# A minibinder against an ArsR/SmtB metalloregulator

A phenylalanine near the target's N terminus dominated this site, touched by side chains from both helix 2 and helix 3 of the starting 70-residue minibinder. The target was an ArsR/SmtB family metalloregulator, a transcription factor from Gammaproteobacteria.

Target sequence: MLVDFFKCLSDETRLALITLIFQEEELCVCELVEALDIHQAKISRHLSLLRKHHILQDIKDKQWVFYRIHPELAPWAKAVIARVVKENQRNIDSAIRKLNQMGERPVRQQTCCK

Starting binder: SAMERFYREMRRKARQGSPGAPIMLEAADELYADLRRAGDLSPRNLDRFYRNALEAYKAIARNFYPEFAN

Predicted complex (target, then binder):
């Protein structure tokens, strides 16, 4: 688990997923698909890997599955992610704009995730 | 060793001003301490750990610090 932390960060798609989820606090698969314009199957495989290694936690609320940064992630690991996100906001600006165009939470999630 | 390569490269990138290099150095030191406390310090785990750390730096640099990716 811990030995594979950097493996989880060594993929461009997984970095984008982690960054968006960190910024937005929680997101579902459909929001990630829309924001990143990446095939759902690919996003789902990366989310599964991140959940397996306890980088993300999935939360089930009725028919919706959301992902958030795992609340038990070590403080140093959260700090690494936070510094990466803080120093490179430009790389996710397009994805954030797409999310904002879909509306605000929770309405956005209820509309998209159906 | 993978450890020697990682620290050599991260120190070089840090001297060049890469913001990613200090982040990776701190993370690697903290994670090593956690692995030691958990008893997970086998030679194969350490080799894989430092190889993955260098690849994570490259991915982070390409996505967030492109001016320092090379």
């Amino acid at each position: 688990m811990l030995v594979d932390f950097f493996k989880c960060l060594s993929d461009e798609t997984r970095l984008a997923l982690i960054t968006l989820i960190f910024q937005e606090e929680e997101l579902c698969v459909c929001e990630l698909v829309e924001a990143l314009d990446i095939h759902q199957a690919k996003i789902s495989r990366h989310l599964s890997l991140l959940r397996k290694h306890h980088i993300l936690q999935d939360i089930k609320d009725k028919q919706w599955v959301f992902y958030r940064i795992h609340p038990e992630l070590a403080p140093w690991a959260k700090a690494v992610i936070a510094r990466v996100v803080k120093e490179n906001q430009r790389n996710i600006d397009s994805a954030i704009r797409k999310l904002n165009q879909m509306g605000e939470r929770p309405v956005r999630q209820q509309t998209c995730c159906k | 060793s993978a450890m020697e390569r990682f620290y050599r490269e991260m120190r070089r990138k840090a001297r060049q001003g890469s913001p990613g290099a200090p982040i990776m150095l701190e993370a690697a030191d903290e994670l090593y301490a956690d692995l030691r406390r958990a008893g997970d310090l086998s030679p194969r785990n350490l080799d894989r750990f430092y190889r993955n750390a260098l690849e994570a730096y490259k991915a982070i640099a390409r996505n967030f610090y492109p001016e320092f990716a090379n």

All structures and binding outcomes here were computed, not measured. Each variant was made from, and compared with, the baseline, meaning the best design up to that point. Mutated positions always belong to the binder.

## 1. L to G at position 31

L31, in helix 2, lay against the target's L2, F5, F6 and W76. The variant put glycine there; predicted affinity increased greatly, and this became the baseline.

G31 only grazed W76, while binder D34 gained contact with target L2. Lost contacts do not explain such a gain, though the leucine may have crowded the interface.

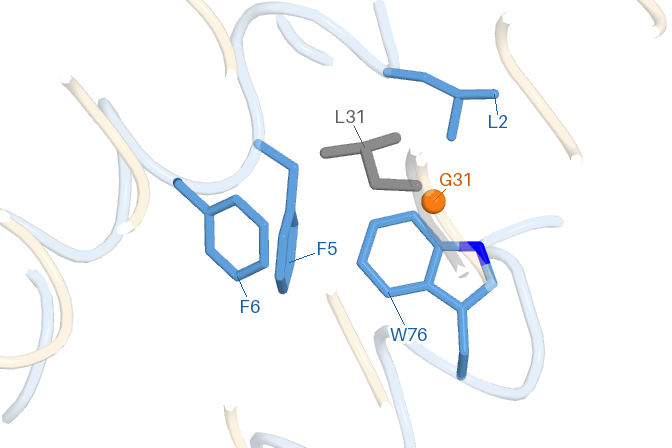
L to G at position 31 beside target L2, F5, F6 and W76, with the old side chain gray, the new residue orange and the target blue. Only one of the repeated predictions is pictured each time, with dashes for its possible hydrogen bonds; the discussion ignores those that don't recur across predictions.

## 2. E to I at position 30

E30, in helix 2, rested on the target's W76. When we introduced isoleucine, what we saw was looser predicted binding, and the baseline stood.

I30 still touched W76, but binder I23 lost target V80. This position may prefer a polar side chain that can also face water.

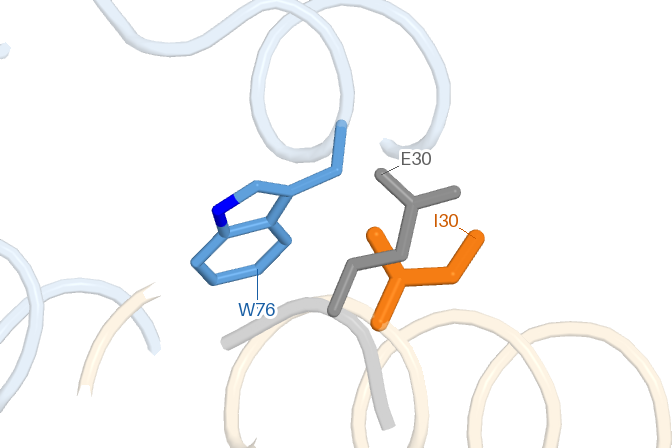
E to I at position 30, with target W76.

## 3. F to V at position 49

F49, in helix 3, met the target's central phenylalanine, F6. With valine in its place, predicted affinity fell sharply, so F49 stayed.

V49 touched target L2, V3 and F6, but binder D34 and N45 lost their contacts with L2 and V3, respectively. A small branched side chain probably could not fill the space beside F6 as the ring had.

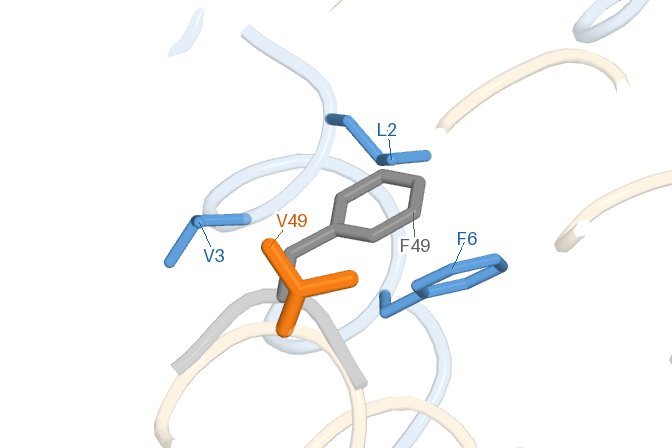
F to V at position 49, with target L2, V3 and F6.

## 4. D to Y at position 34

D34, in helix 2, touched the target's L2 and hydrogen-bonded to its W76. The variant carried tyrosine instead; modelled affinity decreased, and the mutation was dropped.

Y34 contacted target L2, A74 and W76 but made no hydrogen bond. The extra surface apparently did not repay the loss of an acceptor for the tryptophan's NH.

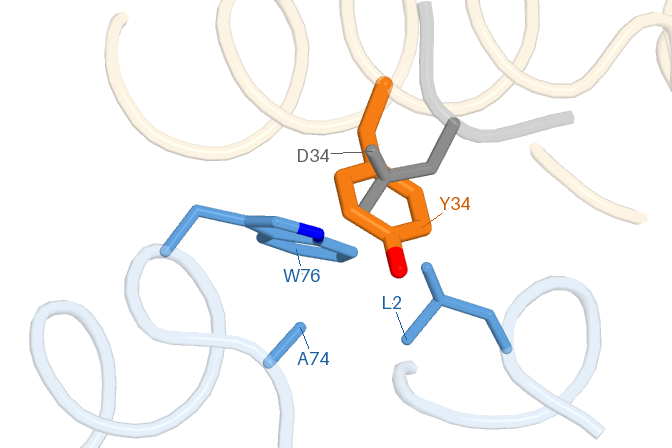
D to Y at position 34, with target L2, A74 and W76.

## 5. A to T at position 59

A59, in helix 3, sat against the target's S10. Introducing threonine gave tighter predicted binding, and T59 joined G31 in the baseline.

T59 kept S10 and reached the target's loop residue D11. A somewhat larger, partly polar side chain plausibly suited this polar stretch.

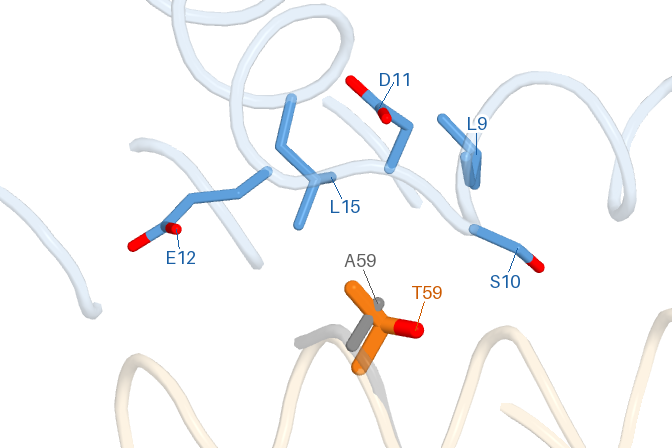
A to T at position 59, with target L9, S10, D11, E12 and L15.

## 6. D to E at position 34

D34 still linked the target's L2 and W76. With glutamate there, computed affinity fell steeply, and aspartate was retained.

E34 kept L2 but, like tyrosine, lost the hydrogen bond to W76. Since the charge was unchanged, aspartate's shorter reach was probably what mattered.

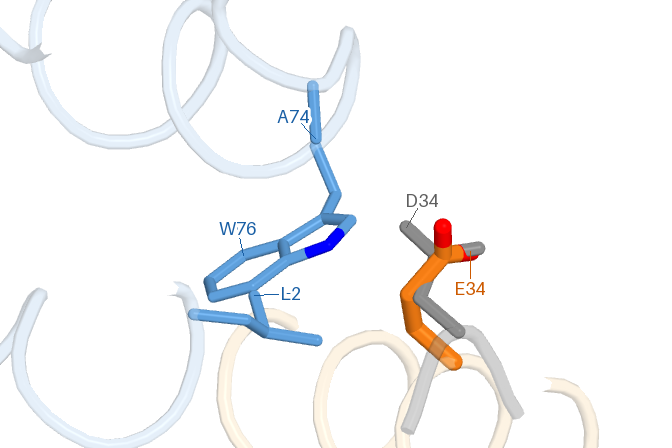
D to E at position 34, with target L2, A74 and W76.

## 7. A to D at position 56

A56, in helix 3, touched the target's F6 and made a backbone hydrogen bond with its S10. The variant placed aspartate here; predicted affinity decreased greatly, leaving the baseline unchanged.

The complex could not be modelled reliably, so the new contacts were unknown. Burying a charge in the tight space beside F6 was a likely cause.

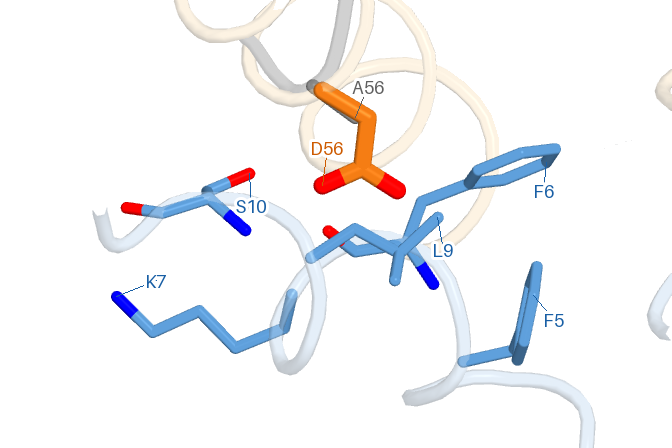
A to D at position 56, laid onto the earlier design's pose, with target F5, F6, K7, L9 and S10.

## 8. F to M at position 64

F64, at the end of helix 3, leaned on the target's V84 and N88. When we introduced methionine, predicted binding held about steady, and the baseline kept F64.

M64 preserved both contacts and added target E87, suggesting that a flexible hydrophobic chain could stand in for the ring.

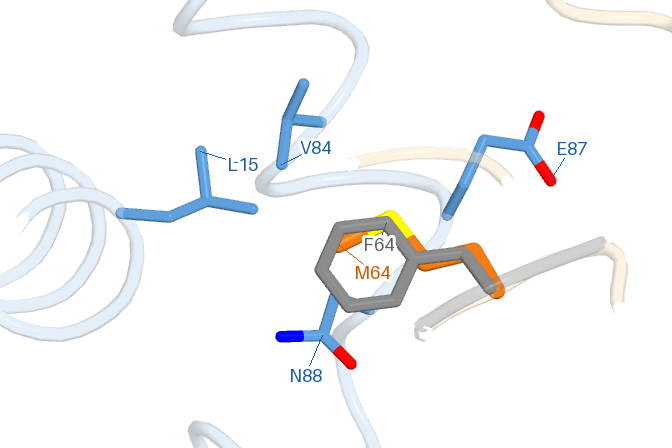
F to M at position 64, with target L15, V84, E87 and N88.

## 9. D to L at position 40 and N to R at position 63

D40, in a loop, had no consistent target contact, while N63, in helix 3, touched the target's E12. With leucine at 40 and arginine at 63, predicted affinity rose, and both were carried forward.

L40 only brushed target L2 and V3. R63 lay along target L15 and A16 and made a backbone hydrogen bond with N91. Elsewhere, binder E26 regained a salt bridge to target R83, and binder N52 and Y65 added hydrogen bonds to target S10 and E87, respectively. Arginine's long stem may have covered nonpolar surface, or removing the loop's charge may have helped; neither mutation was tested alone.

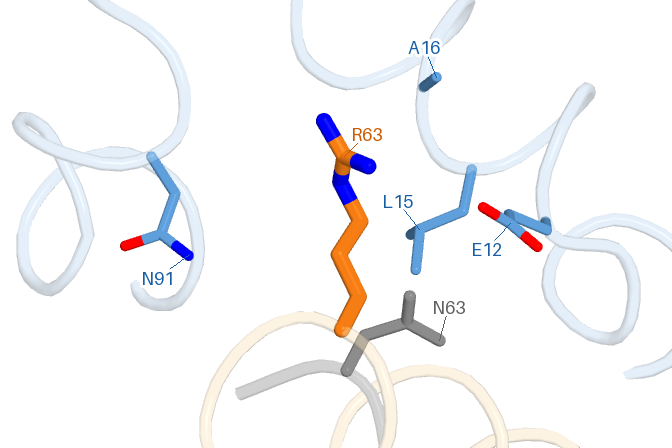
N to R at position 63, with target E12, L15, A16 and N91.

## 10. E to D at position 30 and R to E at position 48

E30 touched the target's W76, and R48, in helix 3, touched its V3 and formed a salt bridge with its D4. The variant combined aspartate at 30 with glutamate at 48; computed affinity roughly matched the baseline, and neither was adopted.

D30 kept W76. E48 kept V3 but brought a negative charge near D4. The salt bridge seemed to contribute little, perhaps because water screened it, although the mutations could have offset each other.

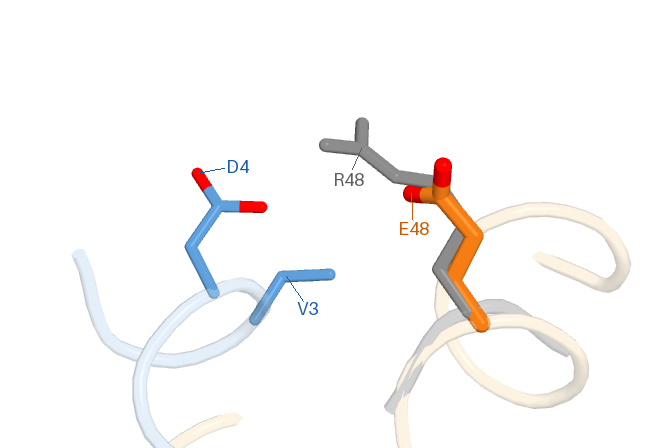
R to E at position 48, with target V3 and D4.

## 11. Y to F at position 65

Y65, in the loop after helix 3, hydrogen-bonded to the target's E87 and N88 and rested against the latter. Introducing phenylalanine gave looser predicted binding, so tyrosine stayed.

F65 touched E87 but made neither bond. Only the hydroxyl had been removed, which pointed to its value against this polar patch.

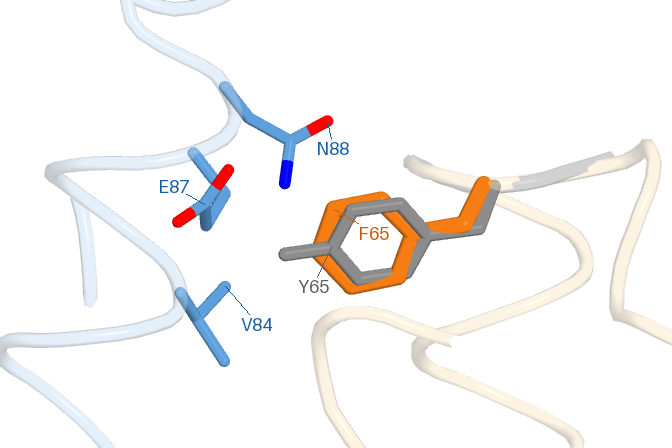
Y to F at position 65, with target V84, E87 and N88.

## 12. T to V at position 59 and Y to F at position 65

In this baseline, T59 touched target S10, D11 and L15, and Y65 bonded to target E87 and N88. With valine at 59 and phenylalanine at 65, modelled affinity fell, and both were set aside.

V59 kept S10 and D11 and traded L15 for target E12. F65 again lacked its hydrogen bonds, which could account for the decline and left valine's own effect unresolved.

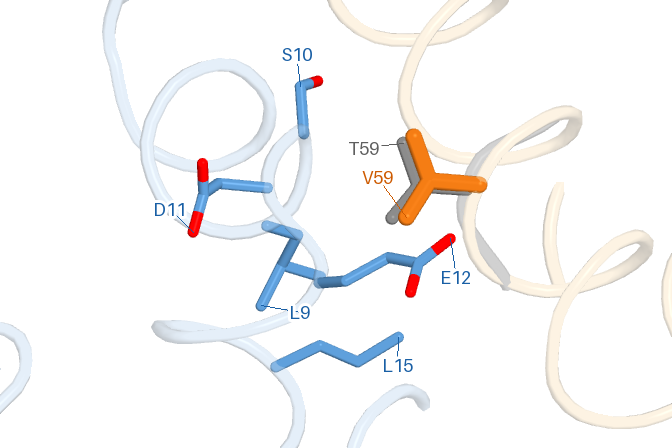
T to V at position 59, with target L9, S10, D11, E12 and L15.

## 13. R to D at position 48

R48 touched the target's V3 and paired with its D4. The variant substituted aspartate; predicted affinity was about level with the baseline, which kept arginine.

D48 scarcely reached V3 and had no salt bridge. As a single mutation, it gave firmer evidence that this charge pair was dispensable.

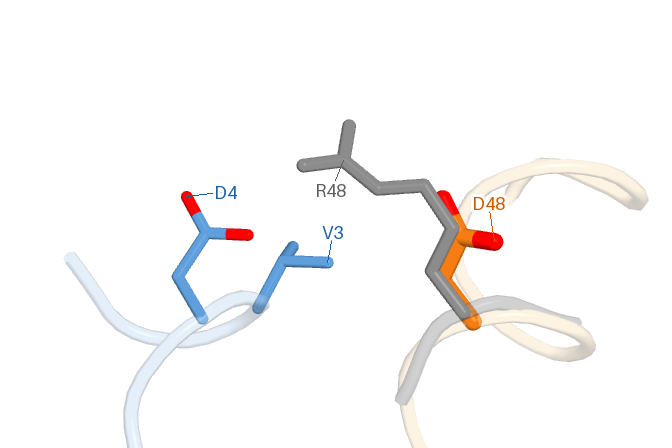
R to D at position 48, with target V3 and D4.

## 14. F to H at position 64

F64 by now contacted the target's L15, V84, N88 and N91. When we introduced histidine, we saw looser computed binding, and phenylalanine remained.

H64 touched only target E87 and N88. Methionine had kept V84 and been tolerated, so the polar ring's loss of hydrophobic contact was the likely cost.

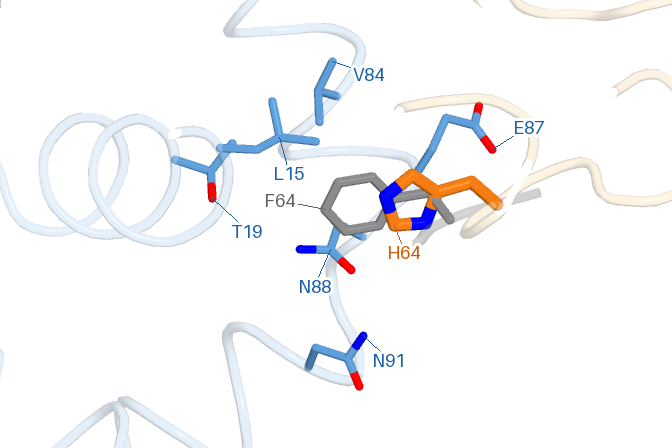
F to H at position 64, with target L15, T19, V84, E87, N88 and N91.

## 15. M to V at position 24 and F to V at position 49

M24, in helix 2, touched the target's F6, while F49 spanned its F6 and W76. With valine at both positions, predicted affinity fell, and the baseline held.

V24 hardly reached F6, and V49 met target V3 and F6 but not W76. Both probably left the aromatic patch less well covered. Valine at 49 had already been costly alone in an earlier baseline, so the effect of V24 could not be separated.

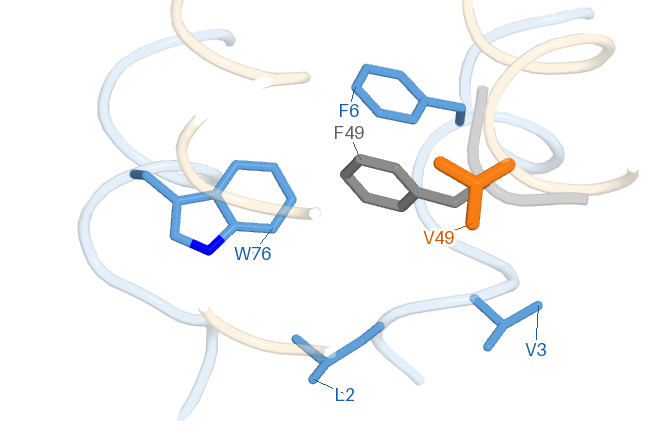
F to V at position 49, with target L2, V3, F6 and W76.

## 16. M to Y at position 24

M24 had the target's F6 as its only partner. The variant put tyrosine there; modelled affinity decreased, and methionine was kept.

Y24 reached target V80 as well as F6, but binder E26 lost its salt bridge to R83, N52 its hydrogen bond to S10, and T59 its contact with D11. The rigid ring may have nudged both binder helices out of place.

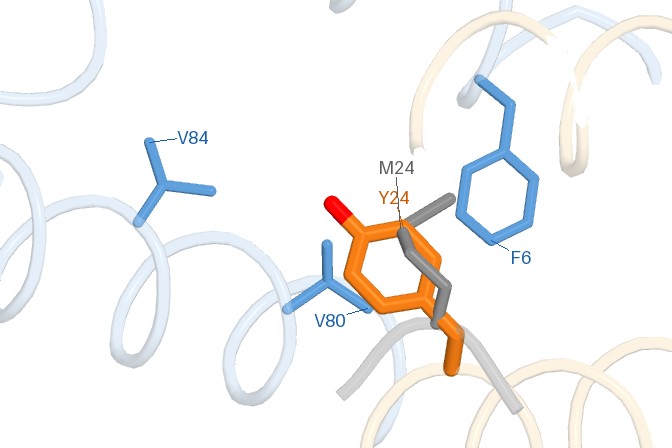
M to Y at position 24, with target F6, V80 and V84.

## The best design and what the target wanted

The best design came from variant 9 and was predicted to bind far more tightly than the start. It carried L to G at position 31, D to L at position 40, A to T at position 59 and N to R at position 63.

Final binder: SAMERFYREMRRKARQGSPGAPIMLEAADEGYADLRRAGLLSPRNLDRFYRNALEAYKTIARRFYPEFAN

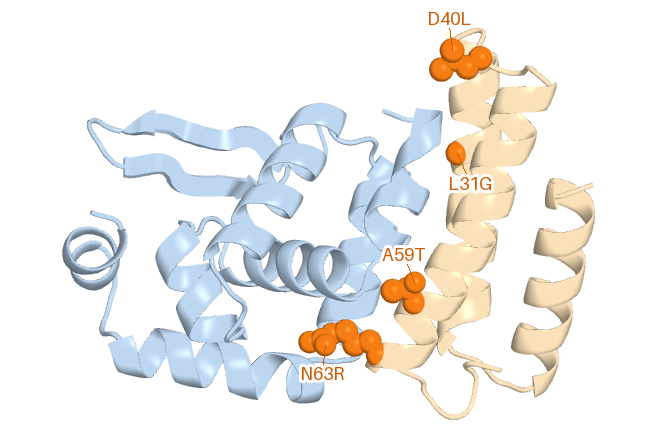
The whole final complex, with the target pale blue, the binder pale orange and the side chains that differ from the start as orange spheres.

Around the target's F6 and W76, the predictions favored a close, uncrowded fit: an aromatic ring at binder position 49, methionine at 24, alanine at 56 and glycine rather than leucine at 31. Beside W76, they favored aspartate at 34 for its hydrogen bond and an acidic residue over isoleucine at 30.

Farther along the binder, they favored threonine at 59, a sizeable hydrophobic residue at 64 against target V84, and tyrosine at 65 to bond with target E87 and N88. Binder L40 and R63 were supported only as a pair, and position 48 tolerated either charge.

The predictions argued against bulk at 31, a negative charge at 56, a small side chain at 49, a longer one at 34, tyrosine at 24, histidine at 64 and loss of the hydroxyl at 65.